# Fitting a nanobody to a PIN domain protein from Actinoplanes

The target surface in this study belongs to a PIN domain-containing protein from Actinoplanes. It combines largely hydrophobic strands, the ends of neighbouring helices, the N-terminal segment and loops bearing polar and charged groups. The binder is a nanobody of 119 residues. All structures and binding outcomes described here come from computation, not from measurement.

Target sequence: MIQVRPHILDASALVELFSGHPRLMRLLDDADAGDRFVIVPTLAIAEAQAVLNARQSHWDRILGVRSLLTIDLSPHVAVEIGRLAAPRLARHPVRPPLAGPLMTAQVLHEAQMLNGVIVTRVPEPYDGHDVAVQTI

Starting nanobody: QVKLEESGGGLVQAGRSLRLSCAASEHAFRGPLMGWFRQAPGKERESVAVIFRSNGKTSYADSVKGRFTISRDNAKKTLYLQMNSLKPEDTAVYYCAAFSKGGRSSISWGQGTQVTVSS

Computed backbone of the complex, before any changes:
Amino acid sequence: MIQVRPHILDASALVELFSGHPRLMRLLDDADAGDRFVIVPTLAIAEAQAVLNARQSHWDRILGVRSLLTIDLSPHVAVEIGRLAAPRLARHPVRPPLAGPLMTAQVLHEAQMLNGVIVTRVPEPYDGHDVAVQTI
Amino acid sequence: QVKLEESGGGLVQAGRSLRLSCAASEHAFRGPLMGWFRQAPGKERESVAVIFRSNGKTSYADSVKGRFTISRDNAKKTLYLQMNSLKPEDTAVYYCAAFSKGGRSSISWGQGTQVTVSS
């Protein structure tokens, strides 16, 4: 029996996608065929771009994949993202790359709301939460 | 403009059935994904069931598999949730949601309909 859960990419997964990671390339192929649903929170894009400095044409190609959706940050969700990020921001003012507290909080929020699977190279920020994580 | 209106909630005895309806604007209904979510008092909102427009595939929370069925009626632009064998644990406000590609917001929510299951 097939279960179709959205895959939610954080910034570390996006960077790996630009590097041609085979599993992520297959995920995008599945999404383009309409067989899988992929979600990319906008803070994950911003944090990945800060590292990638990629051309807009590369982003346009990836973000144009048929069943890939972005999730913007509404004012209501932004307040909640801030609450989720606060303990990490208070304890760890120096942030590791591609694991920023606000970006990971948006990813976590959407995974919880959508019963999604977080796809990440850096799973530690999600430890202790009731979410599914796929480490790549 | 995206609009979603839920109906069909109410008070029902355990073991009985309810069908929820979500009347959707054409824009909401043509999006790639729609679903039902629920929130019980003191708990976080959780997904219950989702349906993809492109291929009709569905996904269910483990707690409702085999009891609940999500479906769509394209002619009426209505999303349904058939809830059978209801349990007190199913008591919650049920929300219809629609996902859109592009634009400012990717998720639109209805106002919710209360389902209360008595033992």

Residues are numbered sequentially along each chain, without an antibody numbering scheme. Every mutation is in the nanobody, and each variant is made from and compared with the best design so far, called the incumbent. The first incumbent is the starting nanobody, which cannot be placed reliably on the target.

## F52L and F99L

The binding prediction for F52L in CDR2 with F99L in CDR3 is a loss. Both mutations exchange an aromatic ring for a smaller, branched hydrophobic side chain. Neither design has a dependable pose, so contacts cannot explain the result.

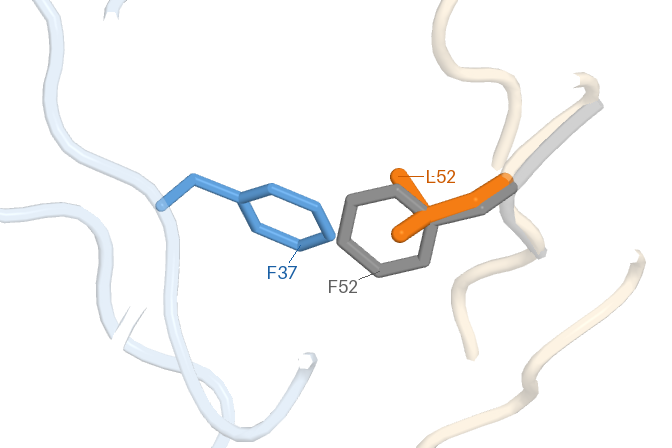
F52L is shown near target F37, with the old side chain in gray, the new one in orange and the target in blue. Each close-up shows one of several predicted models, with close polar atoms joined by dashes; some don't hold up in repeat predictions, and the text doesn't count them.

## S106R

If S106R is tested, it should come out behind the incumbent. A small hydroxyl side chain in CDR3 becomes long and positively charged. The binding geometry remains unresolved, leaving open whether size, charge or something else is responsible.

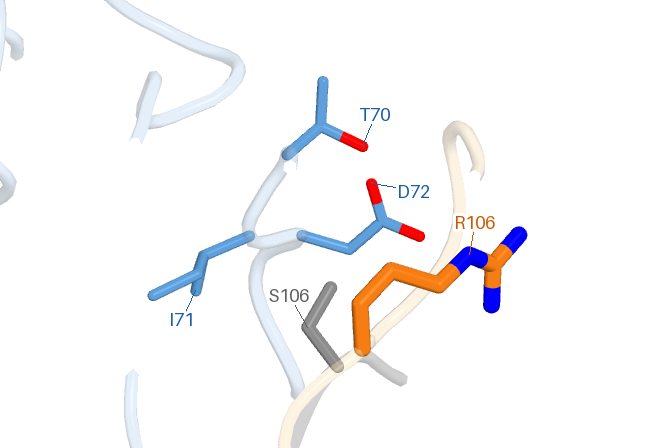
S106R is shown with target T70, I71 and D72.

## I107K

Under I107K, the interface is expected to become weaker. Lysine puts a charge in place of a hydrophobic CDR3 side chain, which would be costly if the position were buried on binding. Without a reliable pose, that is only an inference.

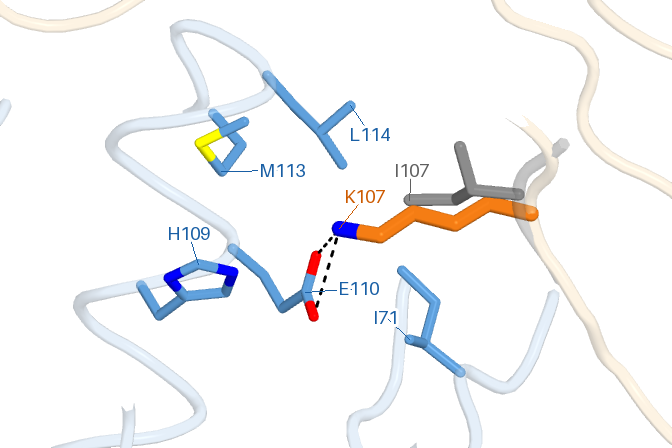
I107K is shown with target I71, H109, E110, M113 and L114.

## S100F and R104H

Modelled binding after S100F and R104H moves neither up nor down appreciably. CDR3 gains an aromatic ring at 100 and gives up most of its positive charge at 104. No trustworthy pose emerges, and the starting design remains the incumbent.

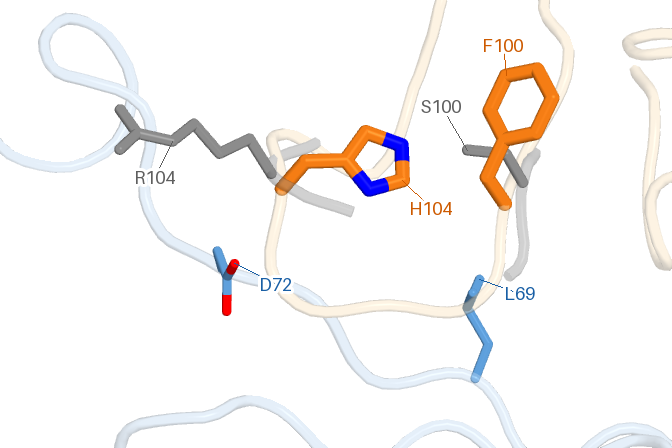
S100F and R104H are shown with target L69 and D72.

## F99L and S100V

Predicted binding under F99L and S100V is impaired. These adjacent CDR3 positions both become aliphatic, and their contacts are unknown. F99L has now appeared in two losing variants, which suggests a use for the ring, although neither variant isolates it.

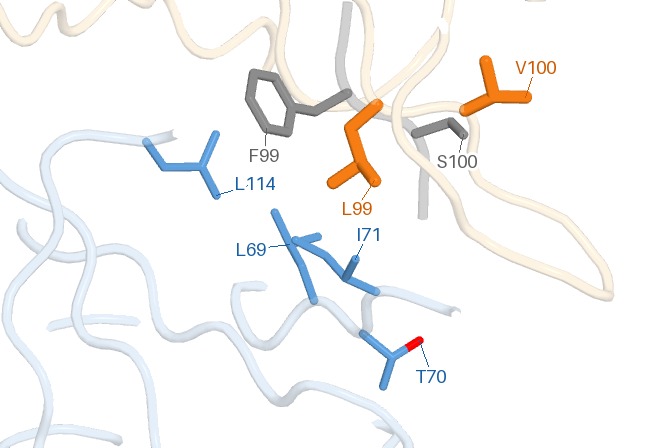
F99L and S100V are shown with target L69, T70, I71 and L114.

## K57Y and S59F

Together, K57Y and S59F make computed binding weaker. Aromatic rings replace a charged residue and a small polar one in CDR2. The nanobody still has no settled placement, so the loss cannot be traced to particular contacts.

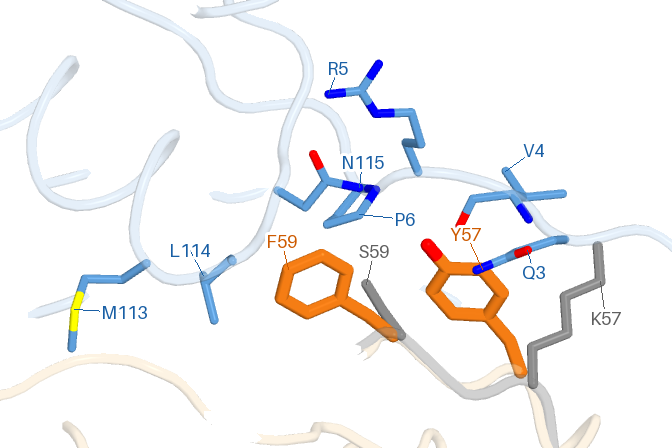
K57Y and S59F are shown with target Q3, V4, R5, P6, M113, L114 and N115.

## S105I

The prediction for S105I is a loss of binding. Isoleucine removes a hydroxyl from CDR3 and adds branched bulk close to the backbone. Either change could matter, but the pose is too uncertain to distinguish them.

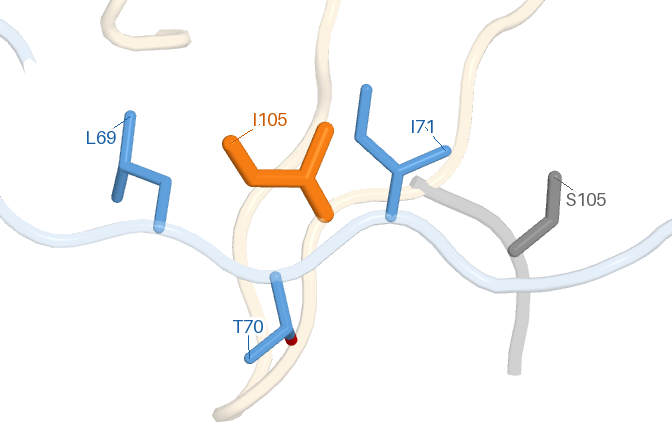
S105I is shown with target L69, T70 and I71.

## S54W

If S54W is tested, it should come out ahead of the incumbent. Where the serine design has no definable interface, this variant adopts a credible pose. W54 in CDR2 lies against target D32, R66 and S67 and forms a hydrogen bond to the backbone of D32.

Tryptophan offers both a broad ring and a hydrogen bond donor, which plausibly lets it bridge the helix end and the adjacent loop. As the only mutation, S54W earns the credit, and it is carried forward.

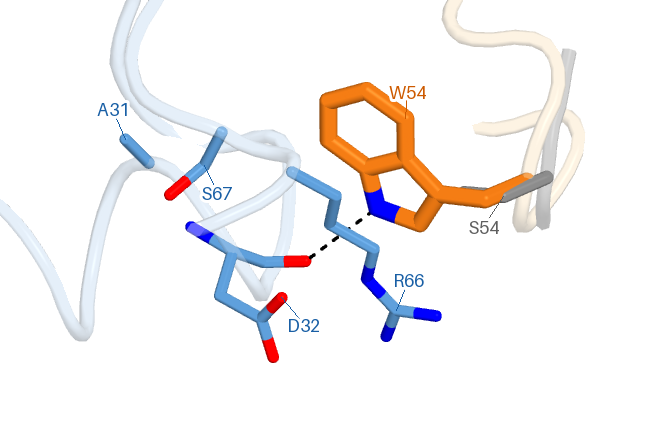
S54W is shown with target A31, D32, R66 and S67.

## S59F and S105L

Under S59F and S105L, the interface is predicted to become much weaker. In the incumbent, S59 in CDR2 hydrogen bonds to the backbone of target G34, while S105 in CDR3 touches and hydrogen bonds to target T70. Both replacements are larger and lack a hydroxyl, and the variant loses its defined pose. Crowding is a possible cause, at either position.

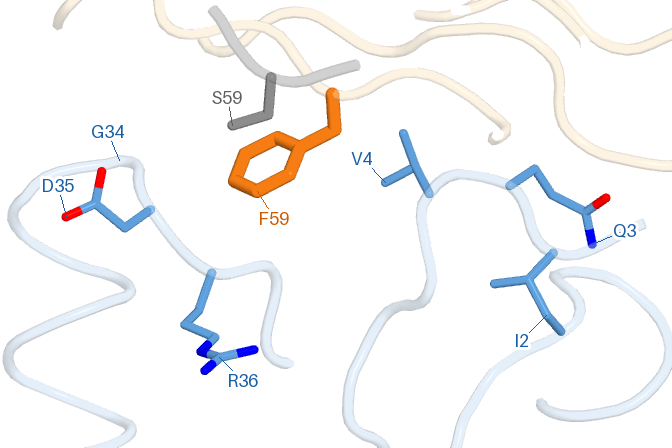
S59F is shown with target I2, Q3, V4, G34, D35 and R36.

## R30S and W54N

Modelled binding after R30S and W54N moves downward, and the pose becomes uncertain. R30 in CDR1 has no consistent contact with the target, whereas W54 engages target D32, R66 and S67. Asparagine can form hydrogen bonds but cannot cover the same area, so losing the ring is the likelier cause, though R30S may contribute.

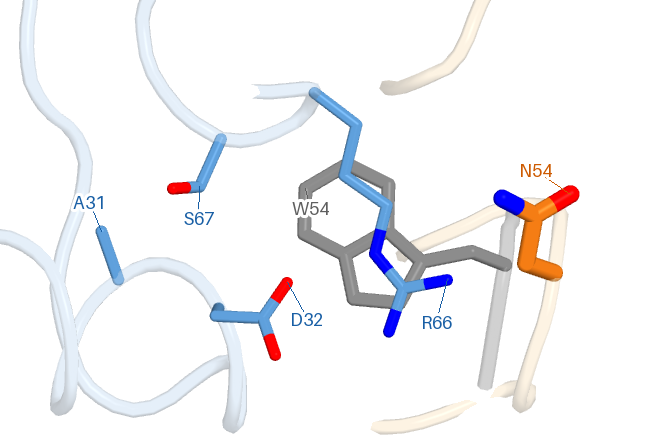
W54N is shown with target A31, D32, R66 and S67.

## S59G and S100Q

Predicted binding under S59G and S100Q is improved. Position 59 gives up its hydrogen bond to target G34, and the glycine only grazes target I2 and V4. Position 100 in CDR3, previously without a stable partner, now lightly brushes target L69 and T70.

More happens elsewhere. Nanobody V50, F52 and K65 gain contacts with target V4, I2 and M1, respectively, while nanobody S47 loses its hydrogen bond to the V4 backbone and K57 its packing against target G34. Removing the side chain at 59 may let the target's hydrophobic N-terminus settle against CDR2, but the two mutations cannot be credited separately. Both enter the incumbent.

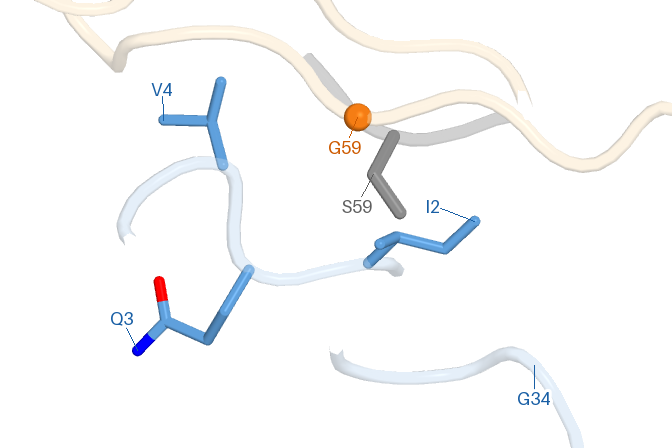
S59G is shown with target I2, Q3, V4 and G34.

## L33Q and S106T

The pair L33Q and S106T makes computed binding much weaker. L33 in CDR1 rests against target F37 and L69, whereas glutamine retains only F37. In CDR3, threonine keeps the serine's contact with target I71 and its hydrogen bond to the T70 backbone, but loses the bond to the D72 backbone. A polar amide is a poor match for hydrophobic strand residues, which makes L33Q a reasonable suspect without clearing S106T.

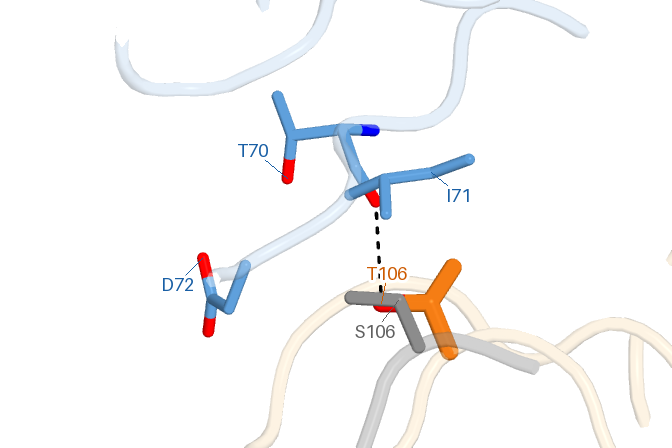
S106T is shown with target T70, I71 and D72.

## P32V and F52L

The binding prediction for P32V with F52L is a gain. Valine in CDR1 contacts target L69, as proline does. F52 touches target I2, G34, R36, F37 and S67, while the smaller leucine keeps only I2 and G34. Elsewhere, nanobody framework residue R45 reaches target M113, and nanobody K65 leaves target M1.

These contacts do not readily explain the gain, although replacing proline may let the loop adjust. F52L also belongs to an earlier losing variant, so its value may depend on its companions. Both mutations are carried forward.

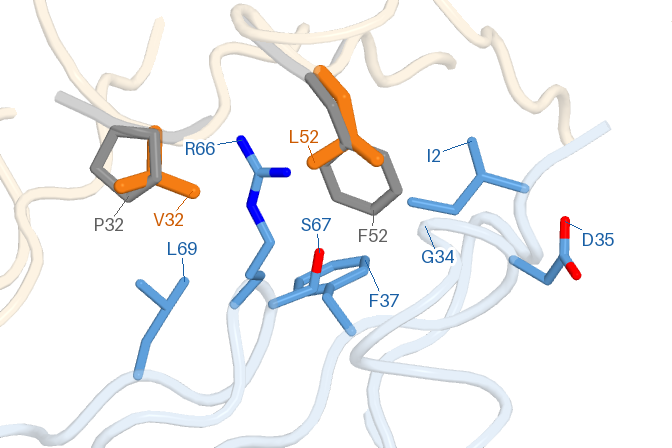
P32V and F52L are shown with target I2, G34, D35, F37, R66, S67 and L69.

## L52M and S106E

If L52M and S106E are tested together, they should come out about level with the incumbent. Methionine keeps target I2 and exchanges G34 for S67. Glutamate gives up the serine's hydrogen bond to target T70 and its contact with I71, and merely skims S74. Meanwhile nanobody V50 gains target I2, and nanobody S105 forms a backbone-to-backbone hydrogen bond with target D72. These changes may offset one another, and the incumbent stays.

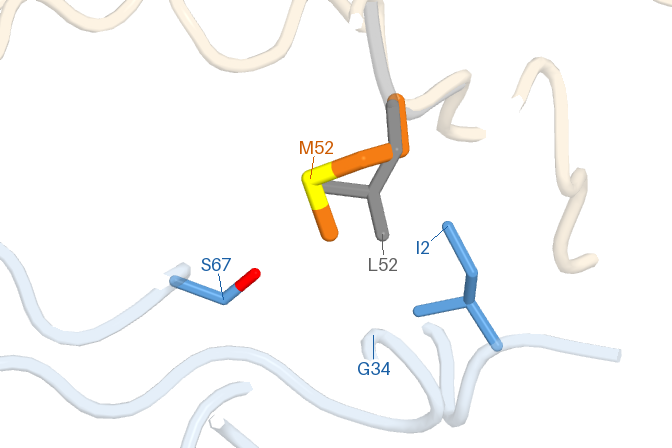
L52M is shown with target I2, G34 and S67.

## K57L and F99A

Under K57L and F99A, the interface is expected to become far weaker. K57 in CDR2 forms a salt bridge with target D35 and a hydrogen bond to the A33 backbone. Leucine makes neither and touches target I2 instead. F99 in CDR3 lies against target L69 and L114, while alanine scarcely reaches L69. The variant thus loses both a charge pair and hydrophobic packing, and either could account for much of the decline.

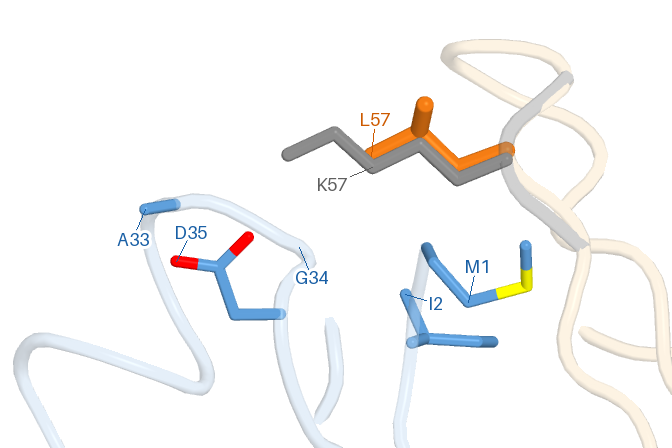
K57L is shown with target M1, I2, A33, G34 and D35.

## G59Y and G103M

Modelled binding after G59Y and G103M moves sharply downward. In the incumbent, G59 sits at the edge of contact with target I2 and V4, as does G103 in CDR3 with target D72. The variant has no reliable pose. Glycine can matter despite touching little, because it leaves room and allows unusual backbone angles, and a large side chain may remove either advantage.

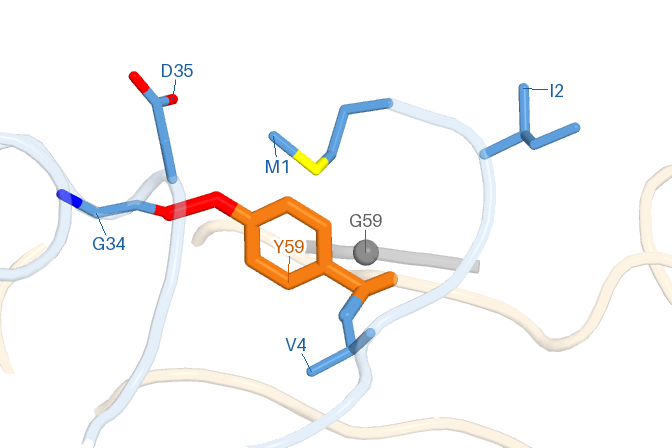
G59Y is shown with target M1, I2, V4, G34 and D35.

## W54T and K101W

Predicted binding under W54T and K101W is severely impaired, and the nanobody can no longer be placed with confidence. In the incumbent, W54 now covers target A33, G34 and R66. K101 in CDR3 hydrogen bonds to the backbone of target L63, V65 and L68 and lies along G64 and L69.

Lysine's flexible chain and amino group suit a cluster of backbone carbonyls, an arrangement that rigid tryptophan is unlikely to reproduce. Threonine, in turn, offers far less surface at 54. Both changes may contribute.

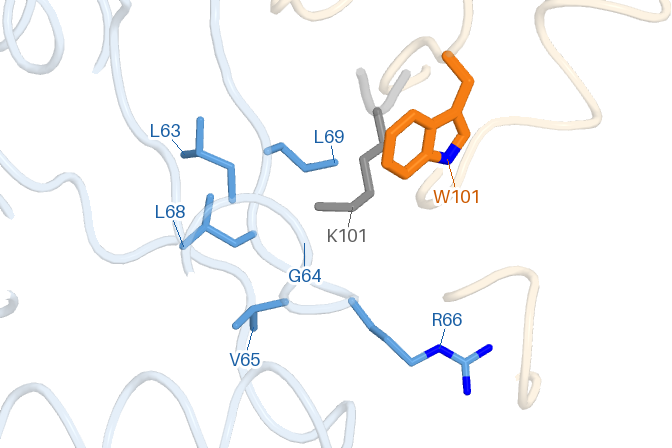
K101W is shown with target L63, G64, V65, R66, L68 and L69.

## S106K

S106K makes computed binding essentially no different, and it is not adopted. Lysine loses the serine's hydrogen bond to the target T70 backbone and its packing against I71, retaining only a glancing contact with T70. Those interactions therefore seem dispensable in this incumbent, consistent with the glutamate variant. The tolerance may depend on context, since arginine here sets back the starting design.

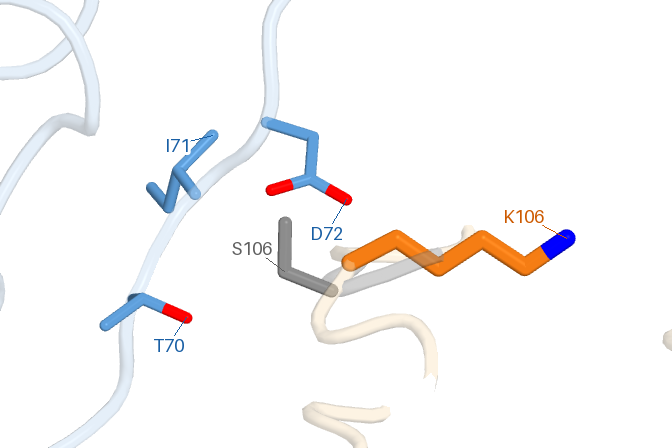
S106K is shown with target T70, I71 and D72.

## What this target wants from a binder

The best design overall carries P32V, F52L, S54W, S59G and S100Q. Its predicted binding is far better than that of the starting nanobody, and its interface is modelled with moderate confidence.

Final nanobody: QVKLEESGGGLVQAGRSLRLSCAASEHAFRGVLMGWFRQAPGKERESVAVILRWNGKTGYADSVKGRFTISRDNAKKTLYLQMNSLKPEDTAVYYCAAFQKGGRSSISWGQGTQVTVSS

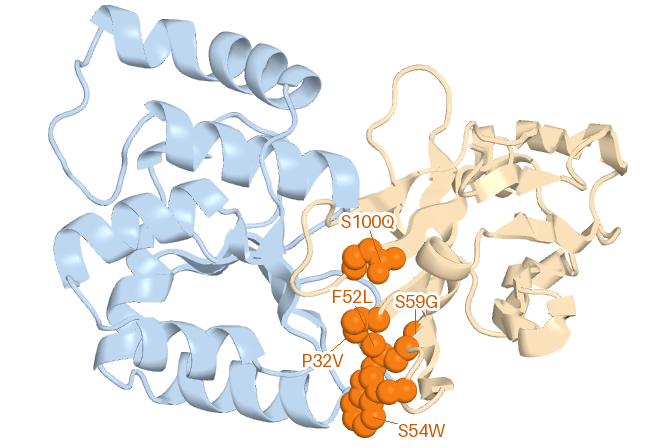
The final complex is shown with the target in pale blue, the nanobody in pale orange and the side chains that differ from the start as orange spheres.

The predictions favor a hydrophobic centre laid over the target's strands and neighbouring helix. Nanobody V32 and F99 cover target L69, L33 and V50 meet target F37, and I107 spans target I71 and L114. The nanobody's own framework residues F37, R45 and W109 extend the interface over target M113 and L114, although no variant probes them.

Around this centre, the clearest preference is for tryptophan at nanobody position 54, the only gain isolated by a single mutation. Evidence from paired mutations supports lysine at 57, facing target D35, and at 101, facing the backbone of target L63, V65 and L68. Beside the target's N-terminus, the favored design has leucine at 52 and glycine at 59, with nanobody S47 and T58 hydrogen bonding to the target backbone. Glutamine at 100 accompanies that glycine, but its own contribution is unknown. Position 106 accepts either charge in the final background.

The predictions argue against aromatic bulk at 59, polar or charged replacements at 33 and 107, smaller residues at 54 and 99, larger aliphatic residues at 105, and hydrophobic substitutes for K57 or K101. Most of these cautions rest on paired mutations, so they are less certain for each position than for the combinations tried.